# Helical minibinder variants against an archaeal PIN domain

A helical lysine stood out at the binding site of the target, a PIN domain-containing protein from Euryarchaeota. Set beside isoleucine and leucine side chains, it offered both a positive charge and a long aliphatic stem to a 71-residue minibinder. All structures and binding outcomes described here were computational predictions, and none was measured.

Target sequence: METDRLRSNRIAVIFDTNFILSCLKFGISFEDLDLVIEKRFEIFIPSNVIYELKNLDLNNEDSILRNIALKLIDKYKILRLKGNVDTSILSFAEKKRCIVCTNDKKLRHALRKKSIPVIFIRNRKYLELDGIIL

Starting binder sequence: QQQRRRLTRRERRRRRRLFRRMLRRGLIKQAREFAKRMKKNGGPDPEVYEALVEYFAMLLEELERAMRRAQ

That lysine, target Lys71, formed salt bridges with Glu50 and Glu54 on the binder's second helix, which also covered target Ile68 and Leu72 and reached target Glu31. The binder's first helix ran from the target loop around Gly27 toward target Asn60 and Ile64. Each variant was built on the working design, the best found up to that point, and compared with it.

## The target's lysines and the Gly27 loop

The first variant, K36R/E50G/E61R, was far inferior to the starting design by the score, and could not be placed reliably on the target. Binder Lys36 had rested against target Glu61, while binder Glu50 and Glu61 had paired with target Lys71 and Lys75. Removing both acids from a positive surface probably contributed, as might a flexible glycine within a helix.

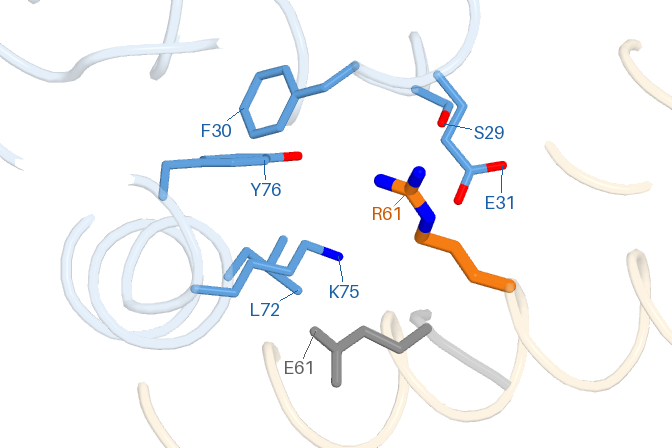
Close-up of E61R, overlaid on the earlier pose near target Leu72 and Lys75, with the old side chain gray, the new one orange and target residues blue. Here and below, any dashes link polar atoms that lie close in one sampled model; the text counts only contacts that most of the models share.

R24F/K29S left the score about level, and the starting design was retained. Binder Arg24 had hydrogen-bonded to the backbone of target Gly27 and lain against Gly27 and Ser29. Phenylalanine gave up the bond, kept the packing and added target Leu24, apparently an even exchange. Binder position 29 made no lasting contact in either form.

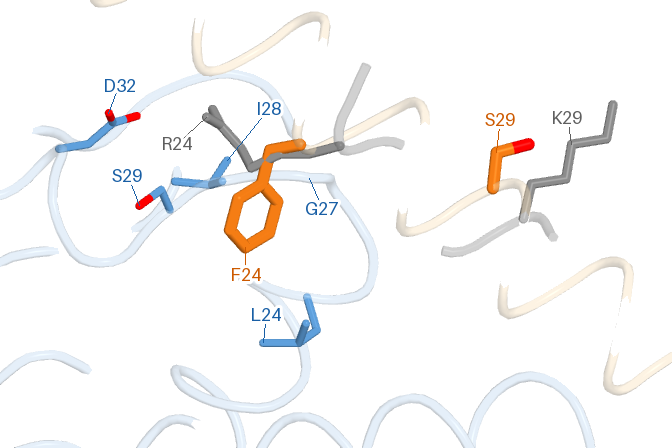
R24F/K29S with target Leu24, Gly27, Ile28 and Ser29.

R24F/G26R/L63V proved superior by the score and became the working design. Binder Phe24 now lay across target Gly27, Ile28 and Ser29, a loop whose glycine leaves room for a flat ring. Binder Arg21 and Arg32 gained salt bridges with target Asp32 and Glu61, respectively. Neither Arg26 nor Val63 of the binder engaged the target, yet R24F had brought no gain in the preceding variant, so the ring alone could not be credited.

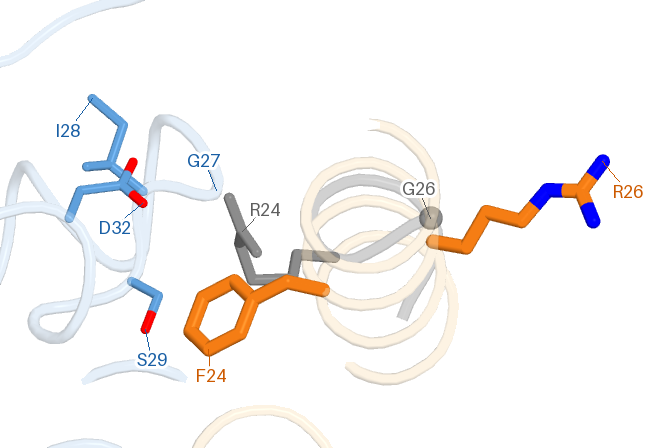
R24F/G26R beside target Gly27, Ile28, Ser29 and Asp32.

## Around target Ile64

With R25W/A35H, the result was markedly inferior. Tryptophan at binder position 25 packed against target Phe26 and Gly27 but lost the arginine's hydrogen bond to the backbone of target Lys125. Binder His35 kept the alanine's contacts with target Asn60 and Ile64 and added a bond to the Asn60 backbone. Several salt bridges rearranged, suggesting that the larger side chains had shifted the fit.

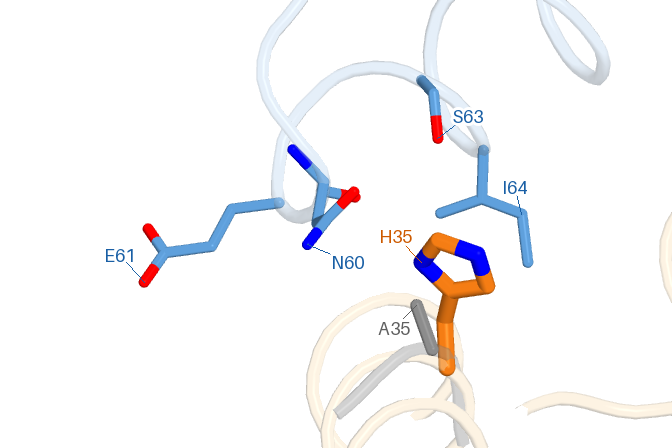
A35H among target Asn60, Glu61, Ser63 and Ile64.

The score ranked A31M/Y49F/L60M as inferior to the working design. Binder Ala31 had only grazed target Ile64 and Ile68, whereas methionine packed against both and against Leu65. Binder Met60 added target Leu24 to its Leu72 contact, and binder Phe49 stayed on target Ile64 but lacked the hydroxyl that had bonded to Asn67. Binder Phe24 also slipped off target Ile28, so the extra hydrophobic bulk may have disturbed neighbouring packing.

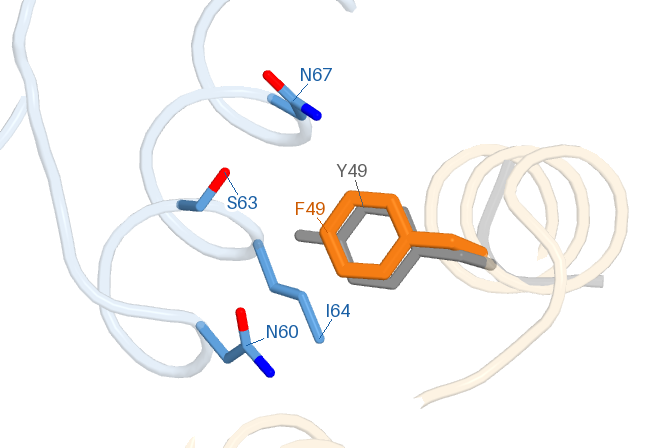
Y49F with target Ser63, Ile64 and Asn67.

## Target Glu31 and the hydrophobic patch

R25Q/E64D/R68A came out far inferior, with no dependable bound arrangement. Binder Arg25 had bonded to the target Lys125 backbone, binder Glu64 had engaged target Ser29 and Lys75, and binder Arg68 had formed a salt bridge with target Glu31. Alanine could not replace that bridge and would have left the acid at binder position 64 near target Glu31 without a compensating charge, one plausible cause.

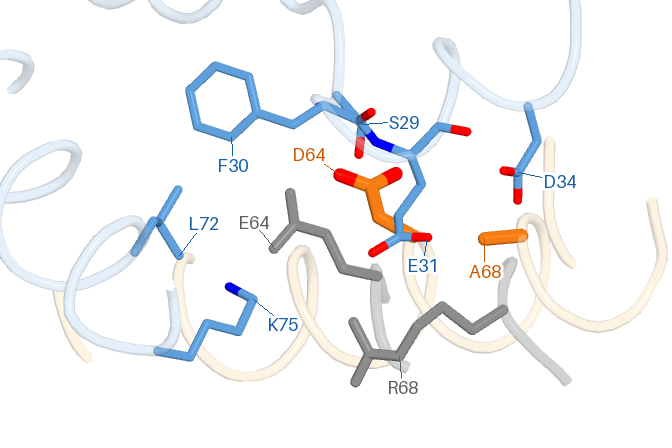
E64D/R68A overlaid on the earlier pose, near target Ser29, Glu31 and Lys75.

E64W/Q71N was inferior by the score. Binder Trp64 kept a hydrogen bond to target Ser29, removed the like-charge pairing with Glu31 and spread onto Phe30 and Leu72. It gave up the salt bridge to target Lys75, although binder Glu61 took that over. The shorter binder Asn71 no longer reached target Asp34. Broader coverage apparently did not offset these losses and weaker packing along the target's Gly27 loop.

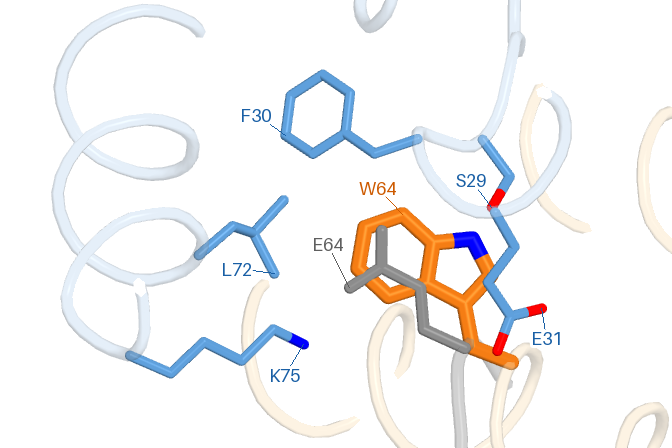
E64W beside target Ser29, Phe30, Glu31, Leu72 and Lys75.

For I28T/F56L, the score gave an inferior result. Binder Ile28 had packed against target Leu24 and Leu65, but the smaller, polar threonine touched only Gly27. Binder Leu56 retained the phenylalanine's contact with target Ile68. Both mutations removed nonpolar surface from the hydrophobic centre of the interface, which probably accounted for the decline.

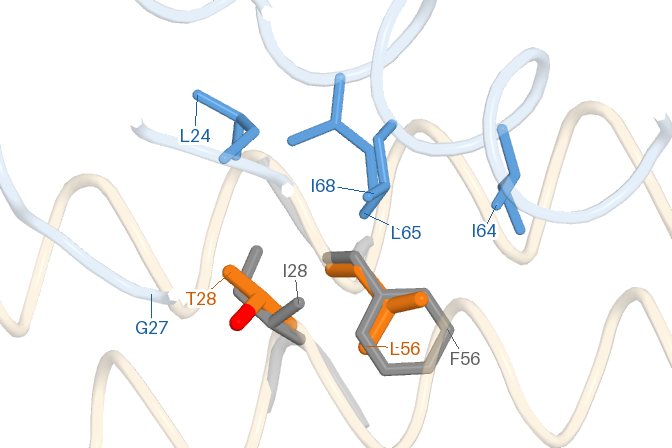
I28T/F56L with target Leu24, Gly27, Leu65 and Ile68.

A57E/R68I was greatly inferior, and its position on the target was uncertain. Binder Ala57 had sat against target Lys71, where glutamate offered a complementary charge but may have been too large. Isoleucine at binder position 68 could not preserve the arginine's salt bridge with target Glu31. Either change could have been responsible.

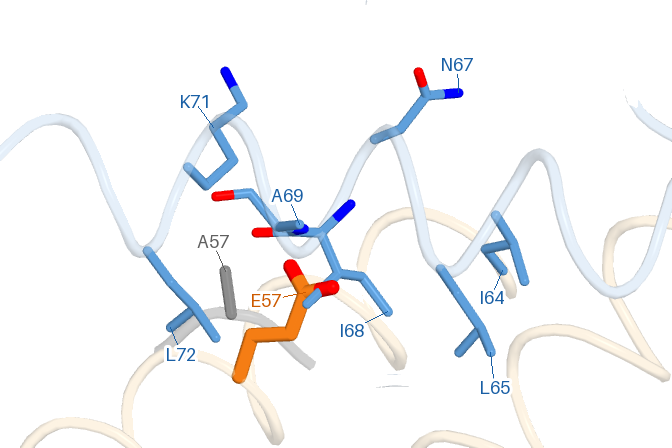
A57E overlaid on the earlier pose, near target Ile68, Lys71 and Leu72.

## The polar edges of the site

A35E/E64D was superior by the score and was adopted as the working design. Where alanine had only packed, binder Glu35 hydrogen-bonded to target Ser63 and the Ile64 backbone while still resting on Ile64. A carboxylate can suit such a spot near the start of a helix, where backbone amides lack partners. The shorter binder Asp64 kept the bond to target Ser29 and stayed near Glu31, but no longer reached Lys75, which paired with binder Glu61. Binder Arg20 replaced Arg21 as the partner of target Asp32. The two mutations' contributions could not be separated.

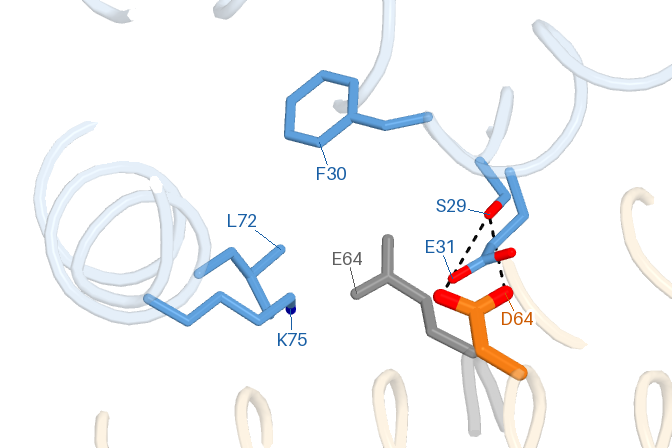
E64D with target Ser29, Glu31 and Lys75.

The score barely distinguished E35H/Y49F from the working design, which was kept. Binder His35 retained target Ile64 but lost both of the glutamate's hydrogen bonds. Binder Phe49 traded the bond to target Asn67 for packing on Ile64 and Asn67. Those hydrogen bonds thus seemed dispensable here, perhaps because the ring's packing compensated.

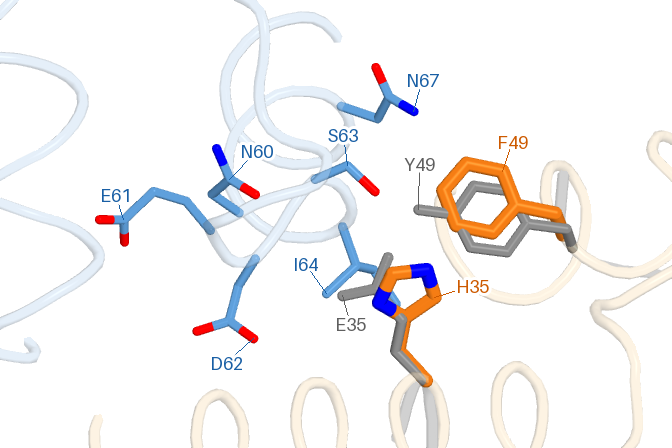
E35H/Y49F near target Ser63, Ile64 and Asn67.

## Charged pairs along both helices

F24E/E61R yielded a strongly inferior variant. Binder Glu24 held only target Gly27, abandoning the ring's contacts with Ile28 and Ser29. Binder Arg61 still lay on target Leu72 and bonded to the Lys71 backbone, but the salt bridge with Lys75 was gone. Reduced coverage of the loop and a positive charge near the target's lysines were both plausible costs.

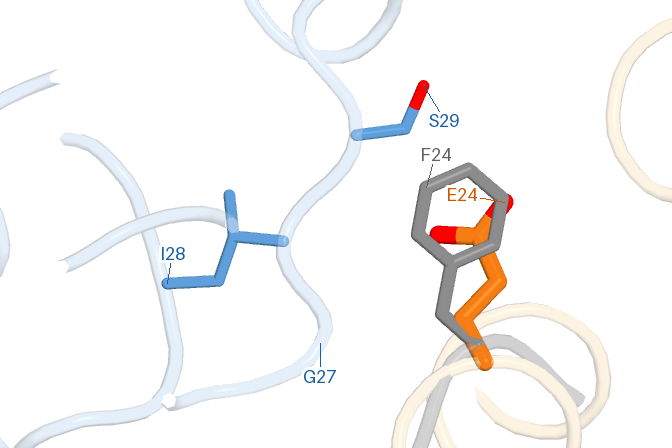
F24E against target Gly27, Ile28 and Ser29.

By the score, R17E/R20A/E61R was far inferior, and no credible complex emerged. Binder Arg17 had lain against target Asp32 and Leu35, and binder Arg20 had bridged to Asp32 while touching Ser29 and Glu31. The mutations removed two positive charges from this acidic patch, introduced a negative one, and again reversed the partner of target Lys75. Poor charge matching was a likely explanation.

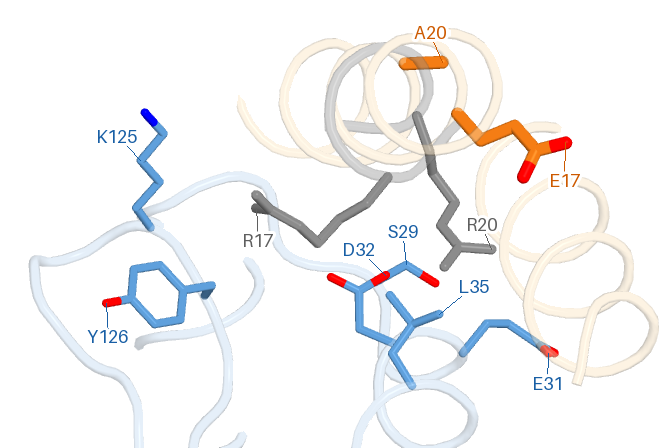
R17E/R20A overlaid on the earlier pose, near target Glu31, Asp32 and Leu35.

## Target Ser63, Asn67 and Lys75

E35H/Y49L/A57L was inferior by a wide margin and lacked a well-defined binding mode. Binder Glu35 had bonded to target Ser63 and Ile64, binder Tyr49 to target Asn67, and binder Ala57 had fitted against target Lys71. Since His35 had been tolerated alongside Phe49, the likelier causes were the missing ring at position 49 or crowding at position 57.

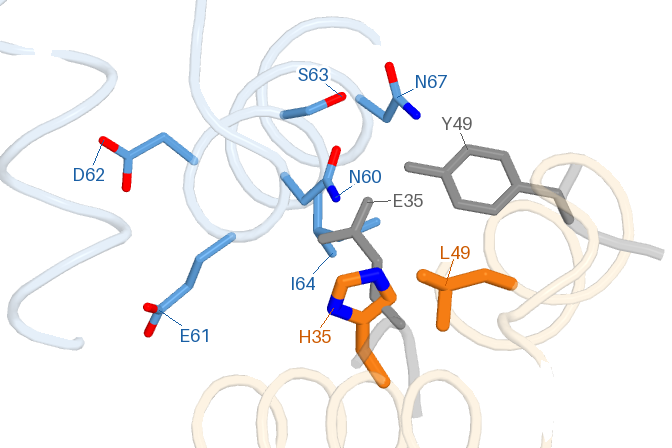
E35H/Y49L with target Asn60, Ser63, Ile64 and Asn67.

The combination E35H/E61K ranked as inferior. Binder His35 exchanged the glutamate's hydrogen bonds for one to the target Asn60 backbone. Binder Lys61 stayed on target Leu72 and replaced the Lys75 salt bridge with one to Asp74 and a bond to the Lys71 backbone. Farther away, binder Arg21 lost its backbone bonds to target Phe26 and Arg124, so the cost may have been spread across the interface.

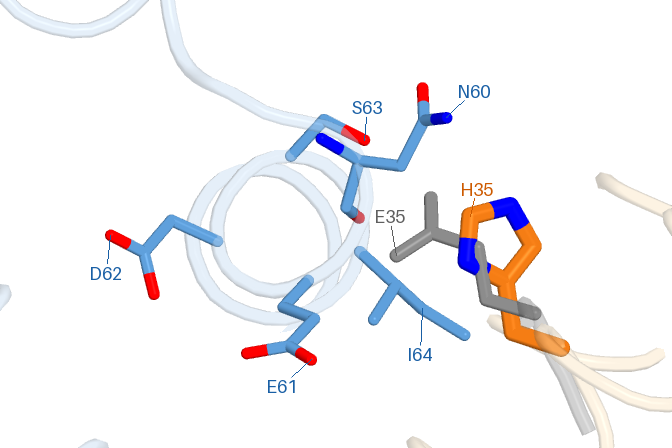
E35H beside target Asn60, Ser63 and Ile64.

Y49F/E61K was comparable to the working design by the score and was not carried forward. Binder Phe49 lost the bond to target Asn67 and packed on Ser63 and Ile64, while binder Lys61 kept only target Leu72. Binder Glu35 made additional contacts with target Ser63. The Lys75 salt bridge therefore appeared replaceable, and charge reversal alone could not explain the variants containing E61R.

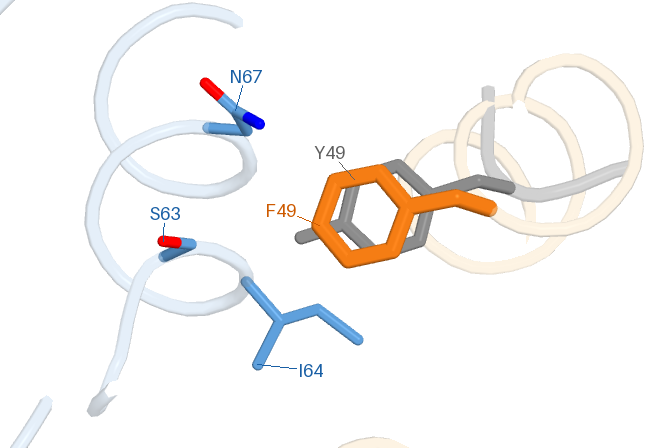
Y49F with target Ser63, Ile64 and Asn67.

## The flanks of the hydrophobic patch

L18Y/F24P/Y49L fared poorly, ranking as far inferior with no reliable placement on the target. Binder Leu18 had made no stable contact, but binder Phe24 had covered target Gly27, Ile28 and Ser29, and binder Tyr49 had bonded to target Asn67. Both of those rings were removed, and proline probably also distorted the first helix, because it cannot donate a backbone hydrogen bond.

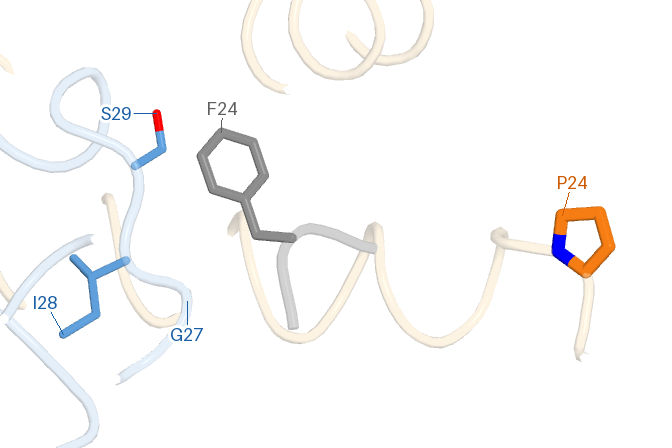
F24P overlaid on the earlier pose, beside target Gly27, Ile28 and Ser29.

The score placed K40E/D64E as inferior. Binder position 40 stayed clear of the target with either side chain. Restoring binder Glu64 recovered the salt bridge to target Lys75 and preserved the Ser29 bond, but binder Arg20 lost target Ser29 and Asp32, with binder Arg21 pairing with Asp32 instead. This was consistent with a preference for aspartate at position 64, although an indirect effect of K40E remained possible.

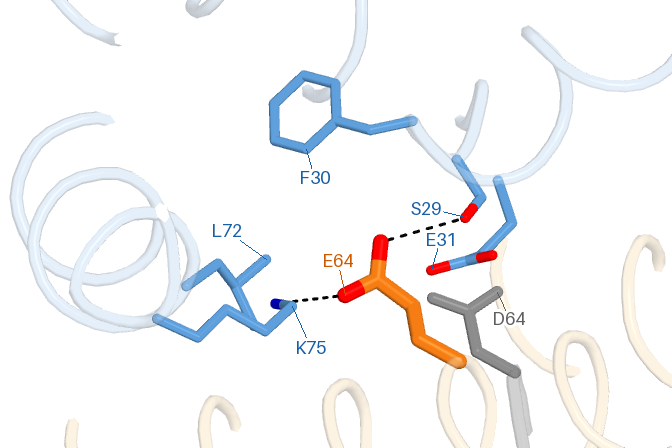
D64E with target Ser29, Glu31 and Lys75.

A31E/Y49L was substantially inferior by the score. Binder Glu31 pressed against target Ile64, bringing a charge to a nonpolar surface that alanine had only skimmed. Binder Leu49 also touched target Ile64 but had no bond to Asn67. Binder Ile28 and Arg32 both lost target Leu65, and binder Phe24 lost target Ile28, suggesting that the first helix had been displaced.

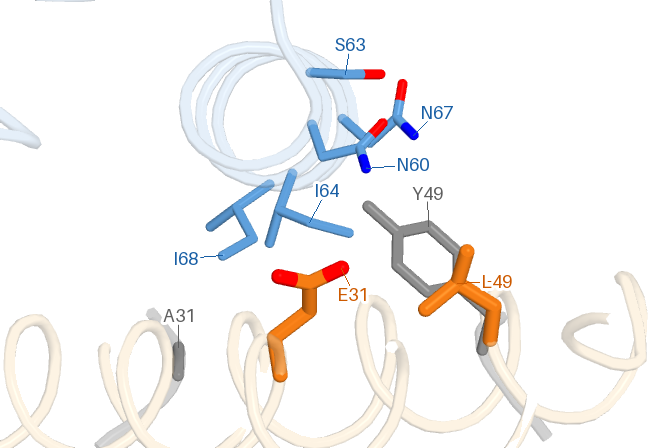
A31E/Y49L near target Ile64, Asn67 and Ile68.

## What the target favoured

The best design overall carried R24F/G26R/L63V/A35E/E64D. It was far superior to the starting design by the score, and its interface was predicted with confidence.

Final binder sequence: QQQRRRLTRRERRRRRRLFRRMLFRRLIKQAREFEKRMKKNGGPDPEVYEALVEYFAMLLEEVDRAMRRAQ

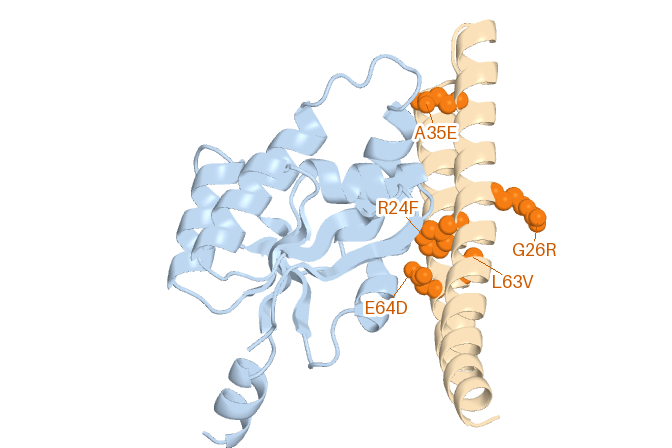
The whole final complex, with the target pale blue, the binder pale orange and side chains that differ from the start shown as orange spheres.

The predictions favoured a closely fitted hydrophobic centre, with binder Ile28, Val53, Phe56 and Leu60 covering target Leu65, Ile68 and Leu72, and small alanines at binder positions 31 and 57. On the flanks, they favoured Phe24 over the target's Gly27 loop and an aromatic residue at binder position 49. Phenylalanine could stand in for tyrosine there, whereas every variant with leucine was far inferior.

Around that centre, the preferred side chains were mostly charged. Binder Arg17, Arg20 and Arg68 met the target's Glu31 and Asp32, and binder Glu50 and Glu54 paired with target Lys71. Binder Glu35 bonded near target Ser63, and a short acid at binder position 64 bonded to target Ser29. Glutamate at binder position 61 complemented target Lys75, although lysine was tolerated in one combination.

The predictions argued against added bulk or charge at binder positions 31 and 57, a small polar residue at 28, proline or glutamate at 24, arginine at 61, and replacement of Arg25 or Arg68. Because every variant combined mutations, these preferences remained inferences, and additional contacts alone did not ensure better predicted binding.